Student: The target is bacterial spermidine N(1)-acetyltransferase: MTTSFLEGERLVLRGLTLEDAEGPYPGWLDDEAVCRGNGHHLFPYGREQAREFIRSTWNDRSAVTLAMVLREGQRHIGNVALQHIHPVHRTAEFAILLGDRECWGKGYGREAGLLLCCHGFRALQLHRVGCGTFEDNGGMRGLARALGMKEEGRRRQAVWKDGRYVDVVEFGVLAEEFFEQFGHQGPKE

The starting design is a 63-residue minibinder: RSEEYKALKRELDKVNRKYQRYLLYEAPLMSPEEQAAYEDESWRKNFELWDKILAYKKENPDD

This is the structural model for those sequences.
Amino acid sequence: MTTSFLEGERLVLRGLTLEDAEGPYPGWLDDEAVCRGNGHHLFPYGREQAREFIRSTWNDRSAVTLAMVLREGQRHIGNVALQHIHPVHRTAEFAILLGDRECWGKGYGREAGLLLCCHGFRALQLHRVGCGTFEDNGGMRGLARALGMKEEGRRRQAVWKDGRYVDVVEFGVLAEEFFEQFGHQGPKE
Amino acid sequence: RSEEYKALKRELDKVNRKYQRYLLYEAPLMSPEEQAAYEDESWRKNFELWDKILAYKKENPDD
Repeated sequence: MTTSFLEGERLVLRGLTLEDAEGPYPGWLDDEAVCRGNGHHLFPYGREQAREFIRSTWNDRSAVTLAMVLREGQRHIGNVALQHIHPVHRTAEFAILLGDRECWGKGYGREAGLLLCCHGFRALQLHRVGCGTFEDNGGMRGLARALGMKEEGRRRQAVWKDGRYVDVVEFGVLAEEFFEQFGHQGPKE
Repeated sequence: RSEEYKALKRELDKVNRKYQRYLLYEAPLMSPEEQAAYEDESWRKNFELWDKILAYKKENPDD
């Protein structure tokens, strides 16, 4: 699992390995607000839970889950995924966890997101990529827009967070819209 | 939308749906070499059709 799957200017995206459970990754999930589709906050999360998740990604054809690794220093800073790949509708849901807080606000989410969405539209030939995020997650909402997504709606009080119910804002982008904005070749292809 | 655009979209849909059926039902029965050959051909057709569609839209921005 040392071979890159997708390569960007500053990032390499690769498959997860069991060695990742020995790094910073499990600690990110202890600090993470509940994201759409994660579900990890009901029980303690540690190395064994991370190993179980990593193994689950190896043969799951309904998702593409990748580690975000900085080229400089080979540091594992986050994970990015296309989830719920639907073969009939040709759709998927974009998810990202940028666990290394020192890497926030530096465009790494956009770089990883463009690489992975381009892969989804080109290699998987998807029609649409969507995502949902908490109404108060300005970073993820900004990222969705940077990926060319349009806001499509709001699921009222859809998640429990920090002692209250919060809305989930939904976004999506179509293959045609994505290629018009970013080109058919993608950022490094 | 023009008939040229619609025809390109129909051809693209055929390529994309055939590819999804391949991924779901056919790929598990193939060798890695056979998979690569099929995928390369599907990607080539998909790429050519998208090039034509995007070129049409660039030349017809309000269509």

Where do they meet?

Tutor: The target offers helical stretches at F121 to L124 and A175 to E180, a strand residue, R90, and loop residues including R61, P87, V88 and Q125. Both binder helices face this surface. All the structures here are models, and every binding outcome is predicted from them rather than measured.

Student: The first candidate is S42R. On the binder's second helix, S42 hydrogen-bonds to target Q125. Is arginine an upgrade for binding?

Tutor: No, it's predicted to be a large downgrade. No reliable bound arrangement emerges, so I can only infer that arginine is too long for a spot that suits a small hydroxyl. The starting design remains the template, meaning the best so far, on which each candidate is built.

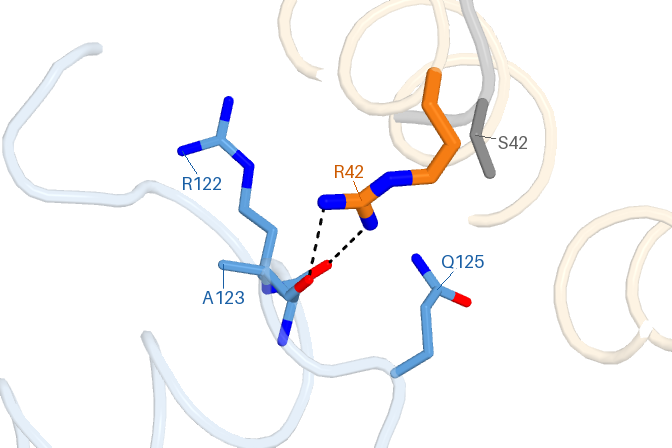
S42R beside target R122, A123 and Q125, with the old side chain gray, the new one orange and target residues blue. In every panel, a dashed line is a polar contact in that particular model; only those that persist from model to model count as bonds in the text.

Student: On the first helix, K9 forms a salt bridge with target E176, and L23 grazes target R61. Would K9I with L23F hurt how the binder sticks?

Tutor: Yes, it's predicted to hurt, and the binder's placement becomes uncertain. Isoleucine cannot keep the salt bridge, but the bulkier phenylalanine could also be responsible.

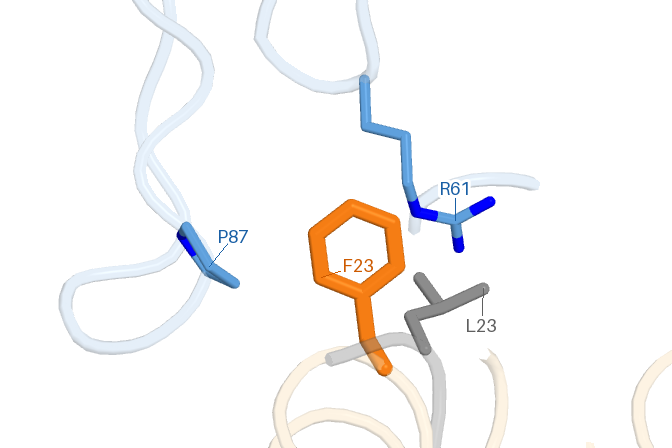
L23F near target R61 and P87.

Student: Binder Y19 and W43 both touch target A123 and hydrogen-bond to its backbone, and Y19 also lies against L124 and Q125. Does Y19F with W43E sacrifice binding strength?

Tutor: No, predicted strength improves, and both substitutions enter the template. F19 keeps the L124 and Q125 contacts, while E43 rests against R122 and A123 and forms a salt bridge with R122. Binder N16 gains hydrogen bonds to target R90 and Q125, and binder Q20 leaves R90 and trades its bond to the L124 backbone for one to P87's. These gains may outweigh the lost bonds, though neither substitution can be credited alone.

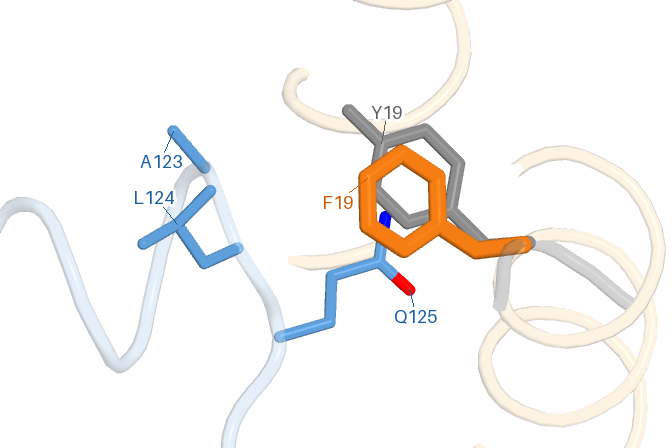
Y19F with target A123, L124 and Q125.

Student: With E43 now paired to target R122, would you expect E43L to destabilise the complex?

Tutor: Yes, it's likely destabilised, and badly. Leucine still touches R122, but the salt bridge and A123 contact go, as do hydrogen bonds from binder N16 and Q20. Nonpolar contact apparently cannot replace the charge pairing.

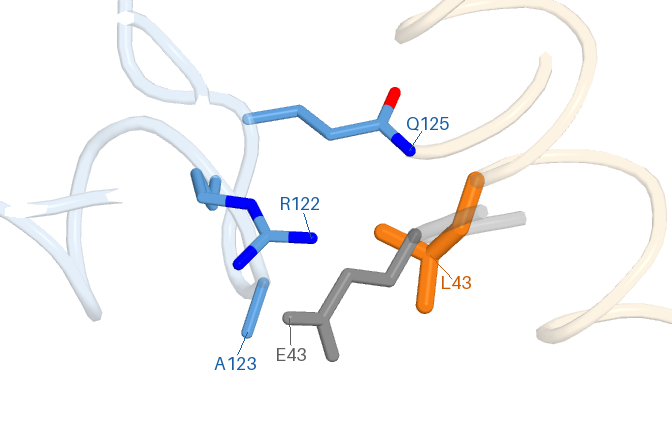
E43L with target R122, A123 and Q125.

Student: E43R replaces that same glutamate, and comes with K58R, at a binder position lacking any lasting target contact. Is the pair an upgrade?

Tutor: No, it's a steep downgrade in predicted binding. R43 touches only A123, R58 stays unengaged, and binder N16, Q20 and N46 lose hydrogen bonds. A positive charge facing target R122 is the plausible cause, although it isn't tested alone.

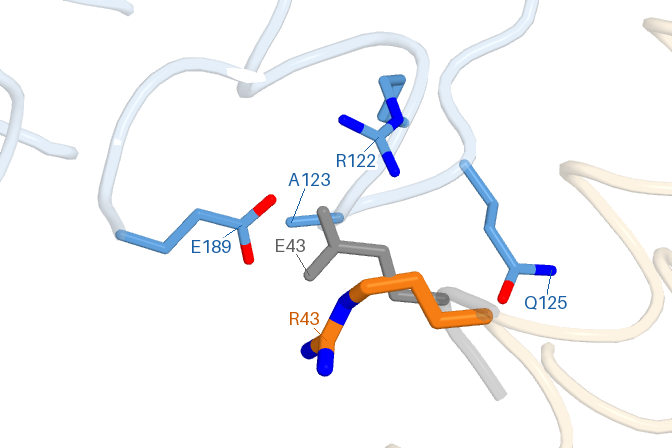
E43R with target R122, A123, Q125 and E189.

Student: On the second helix, L54 sits against target F179, E180 and H184. Would L54M, together with K58R at that unengaged position, hurt binding?

Tutor: No, it's actually predicted to help, and both are carried forward. M54 keeps F179 and E180 but leaves H184, R58 finds no steady partner, and binder K57 loses its packing against E176. These contacts don't explain the gain.

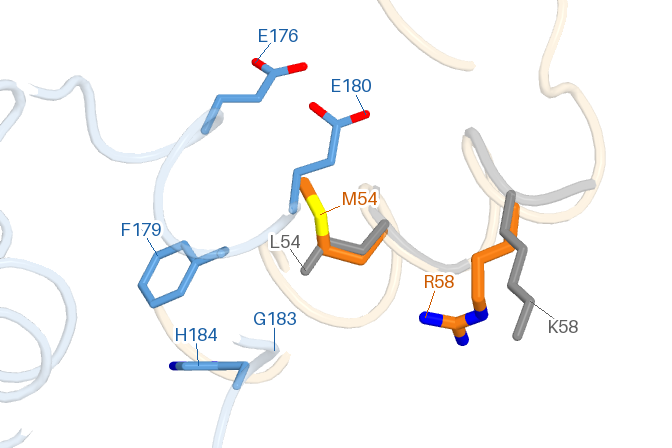
L54M and K58R with target E176, F179, E180 and H184.

Student: Back at L23, with its glancing contact to target R61, does L23M sacrifice strength?

Tutor: No, computed strength is preserved. Methionine reaches target P87, and binder L24 picks up V88, but this extra loop contact seems to add little. The template keeps L23.

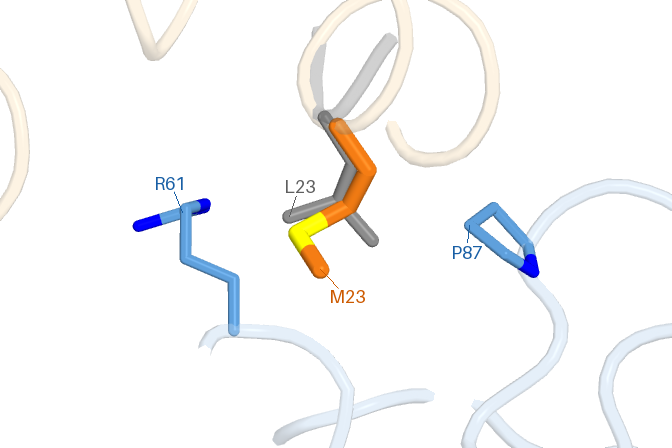
L23M near target R61 and P87.

Student: Binder F47 lies along target H184, Q185, G186 and P187, near the chain's end. Would you expect F47Y to destabilise the complex?

Tutor: No, modelled stability stays about the same, so F47 stays for this round. Tyrosine keeps H184 and Q185 and exchanges the others for R122, apparently an even trade.

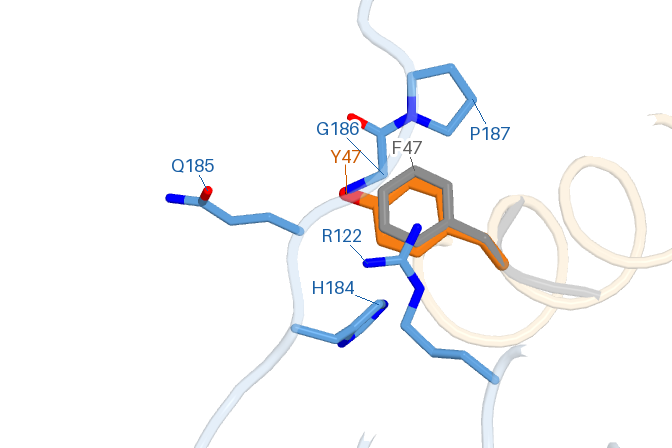
F47Y with target R122 and H184 to P187.

Student: Binder F19 covers target L124 and Q125, while N46 touches Q125 and hydrogen-bonds to the backbone of F121 and R122. Is F19L with N46Q an upgrade?

Tutor: No, predicted binding is far worse, with no dependable pose. Leucine may cover less than the flat ring does, or glutamine's extra carbon may push its amide past the backbone partners. This candidate can't separate the two.

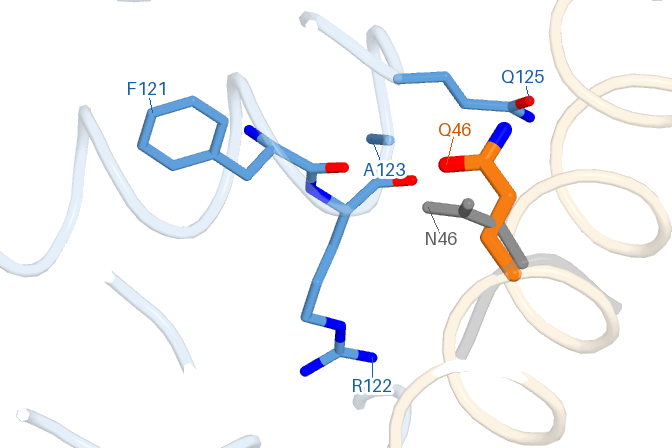
N46Q laid onto the template's pose, with target F121, R122, A123 and Q125.

Student: Would F47S, replacing the ring that lies along target H184 to P187, hurt how the binder sticks?

Tutor: No, the prediction is that it helps, and S47 joins the template. Serine gives up those contacts and hydrogen-bonds to target R122. Since tyrosine also touches R122 without benefit, the hydrogen bond may be what matters, and packing against the target's tail looks dispensable.

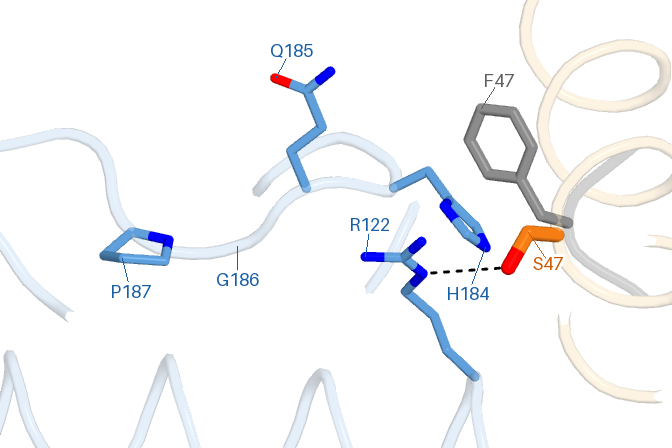
F47S with target R122 and H184 to P187.

Student: Binder L24 rests on target P87, and S42 hydrogen-bonds to Q125 through both backbone and side chain. Does L24F with S42K sacrifice strength?

Tutor: Yes, a great deal of predicted strength is lost, and the binder has no trustworthy placement. Lysine echoes the earlier arginine, suggesting that position 42 rejects long, positive side chains, though F24 may contribute.

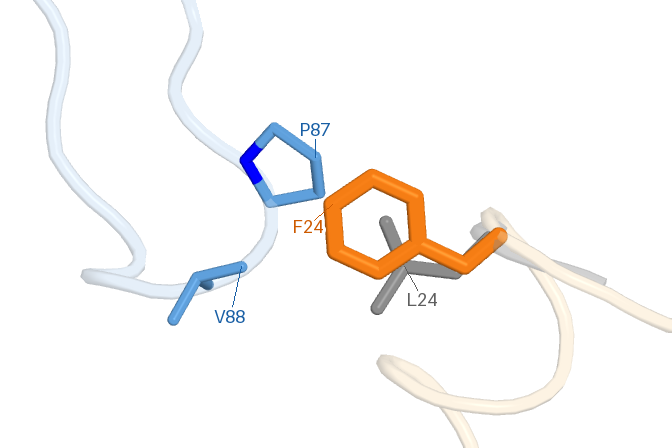
L24F beside target P87 and V88.

Student: On the second helix, W50 spans target A175, E176 and F179. Would you expect W50V to destabilise the complex?

Tutor: Yes, I'd expect severe destabilisation. Valine reaches only F179, so tryptophan's broad ring is probably needed to cover this patch of helix.

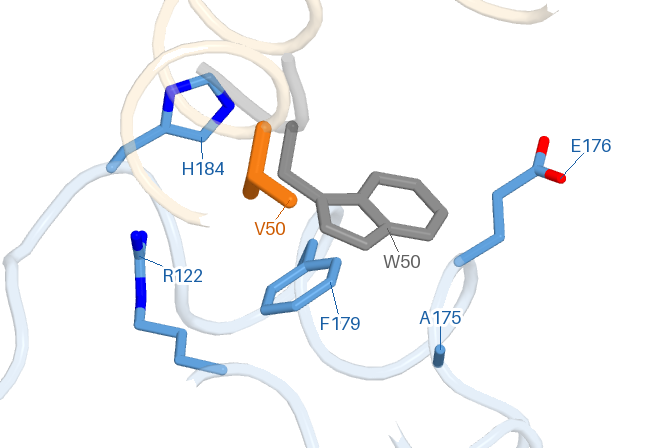
W50V with target A175, E176, F179 and nearby residues.

Student: Is L24N, changing the leucine that rests on target P87, an upgrade over the template?

Tutor: No, it's a predicted downgrade. Asparagine only brushes P87, and binder L23, which also leans on that proline in the current template, loses its contact. Proline's nonpolar ring probably prefers a hydrophobic neighbour.

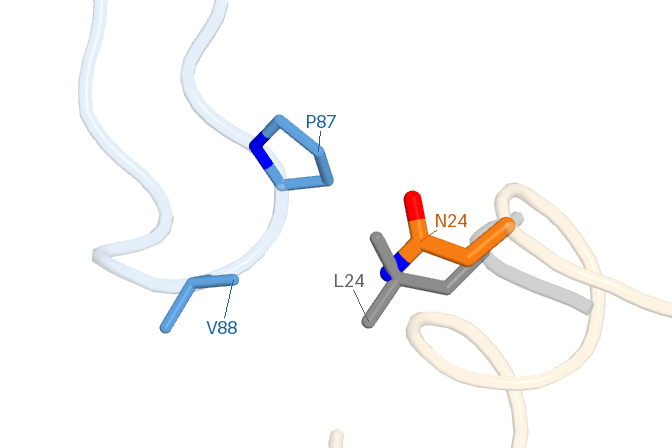
L24N beside target P87 and V88.

Student: Binder K57 forms salt bridges with target E176 and E180, and F19 lies over L124 and Q125. Would F19E with K57Y hurt binding?

Tutor: Yes, it's predicted to hurt greatly, leaving no convincing complex to inspect. Glutamate puts a charge beside hydrophobic L124, and tyrosine cannot form the salt bridges. Either or both could explain it.

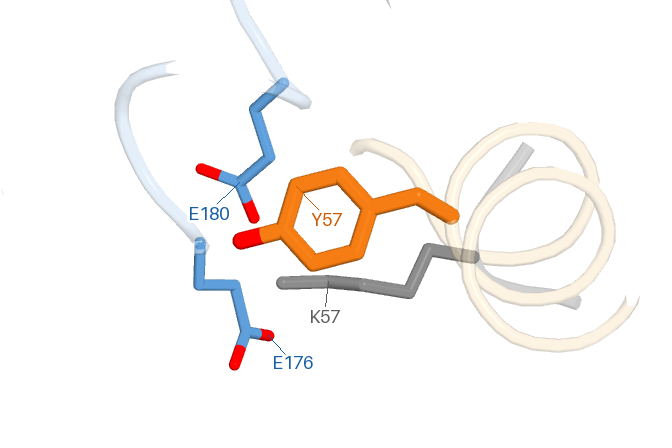
K57Y laid onto the template's pose, with target E176 and E180.

Student: W50 covers target A175, E176 and F179, whereas its neighbour D51 has no consistent target partner. Does W50H with D51T sacrifice strength?

Tutor: Yes, computed strength falls sharply, and the pose is unresolved. As with valine, a smaller residue at 50 probably covers too little, though threonine could also weaken the binder's helix.

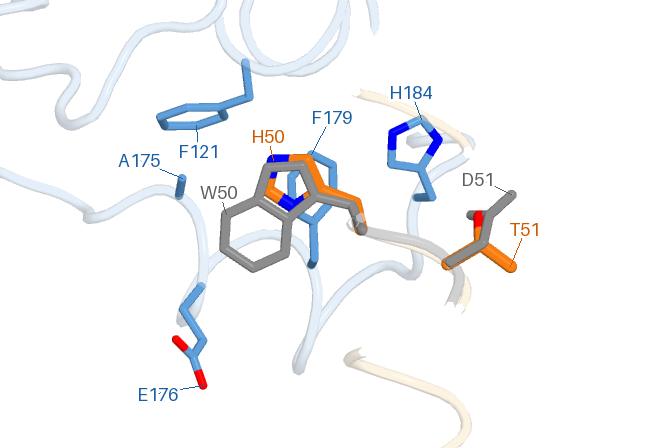
W50H and D51T laid onto the template's pose, with target F121, A175, E176, F179 and H184.

Student: Which design comes out best overall?

Tutor: The one carrying Y19F, W43E, F47S, L54M and K58R, which is predicted to bind far better than the start and has a confidently modelled interface: RSEEYKALKRELDKVNRKFQRYLLYEAPLMSPEEQAAYEDESERKNSELWDKIMAYKRENPDD

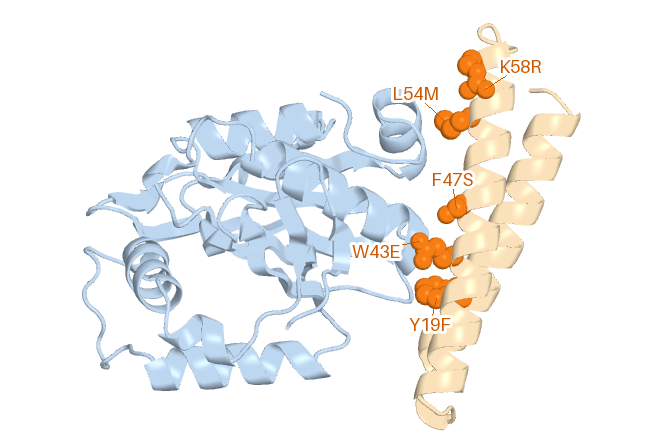
The whole final complex, with the target pale blue, the binder pale orange and side chains that differ from the start as orange spheres.

Student: So what does this target want from a binder?

Tutor: Around target F121 to Q125, the predictions favor an aromatic ring at binder position 19 and compact polar groups on the second helix: S42 for Q125, N46 for the backbone and S47 for R122. They also favor glutamate at 43, although in the final model it touches R122 and A123 without the earlier salt bridge.

Along target A175 to E180, they favor the broad W50 with M54 nearby, flanked by K9 and K57 pairing with the target's glutamates and Y5 hydrogen-bonding to E176. By the P87 loop, they favor hydrophobic side chains at 23 and 24, while N16 and Q20 supply hydrogen bonds. Several of these preferences rest only on contacts or paired substitutions.

The clearest things to avoid are a long positive residue at 42, leucine or probably arginine at 43, a smaller side chain at 50 and a polar one like asparagine at 24. More tentatively, the predictions also discourage removing the ring at 19, lengthening N46 or giving up the positive charges at 9 and 57.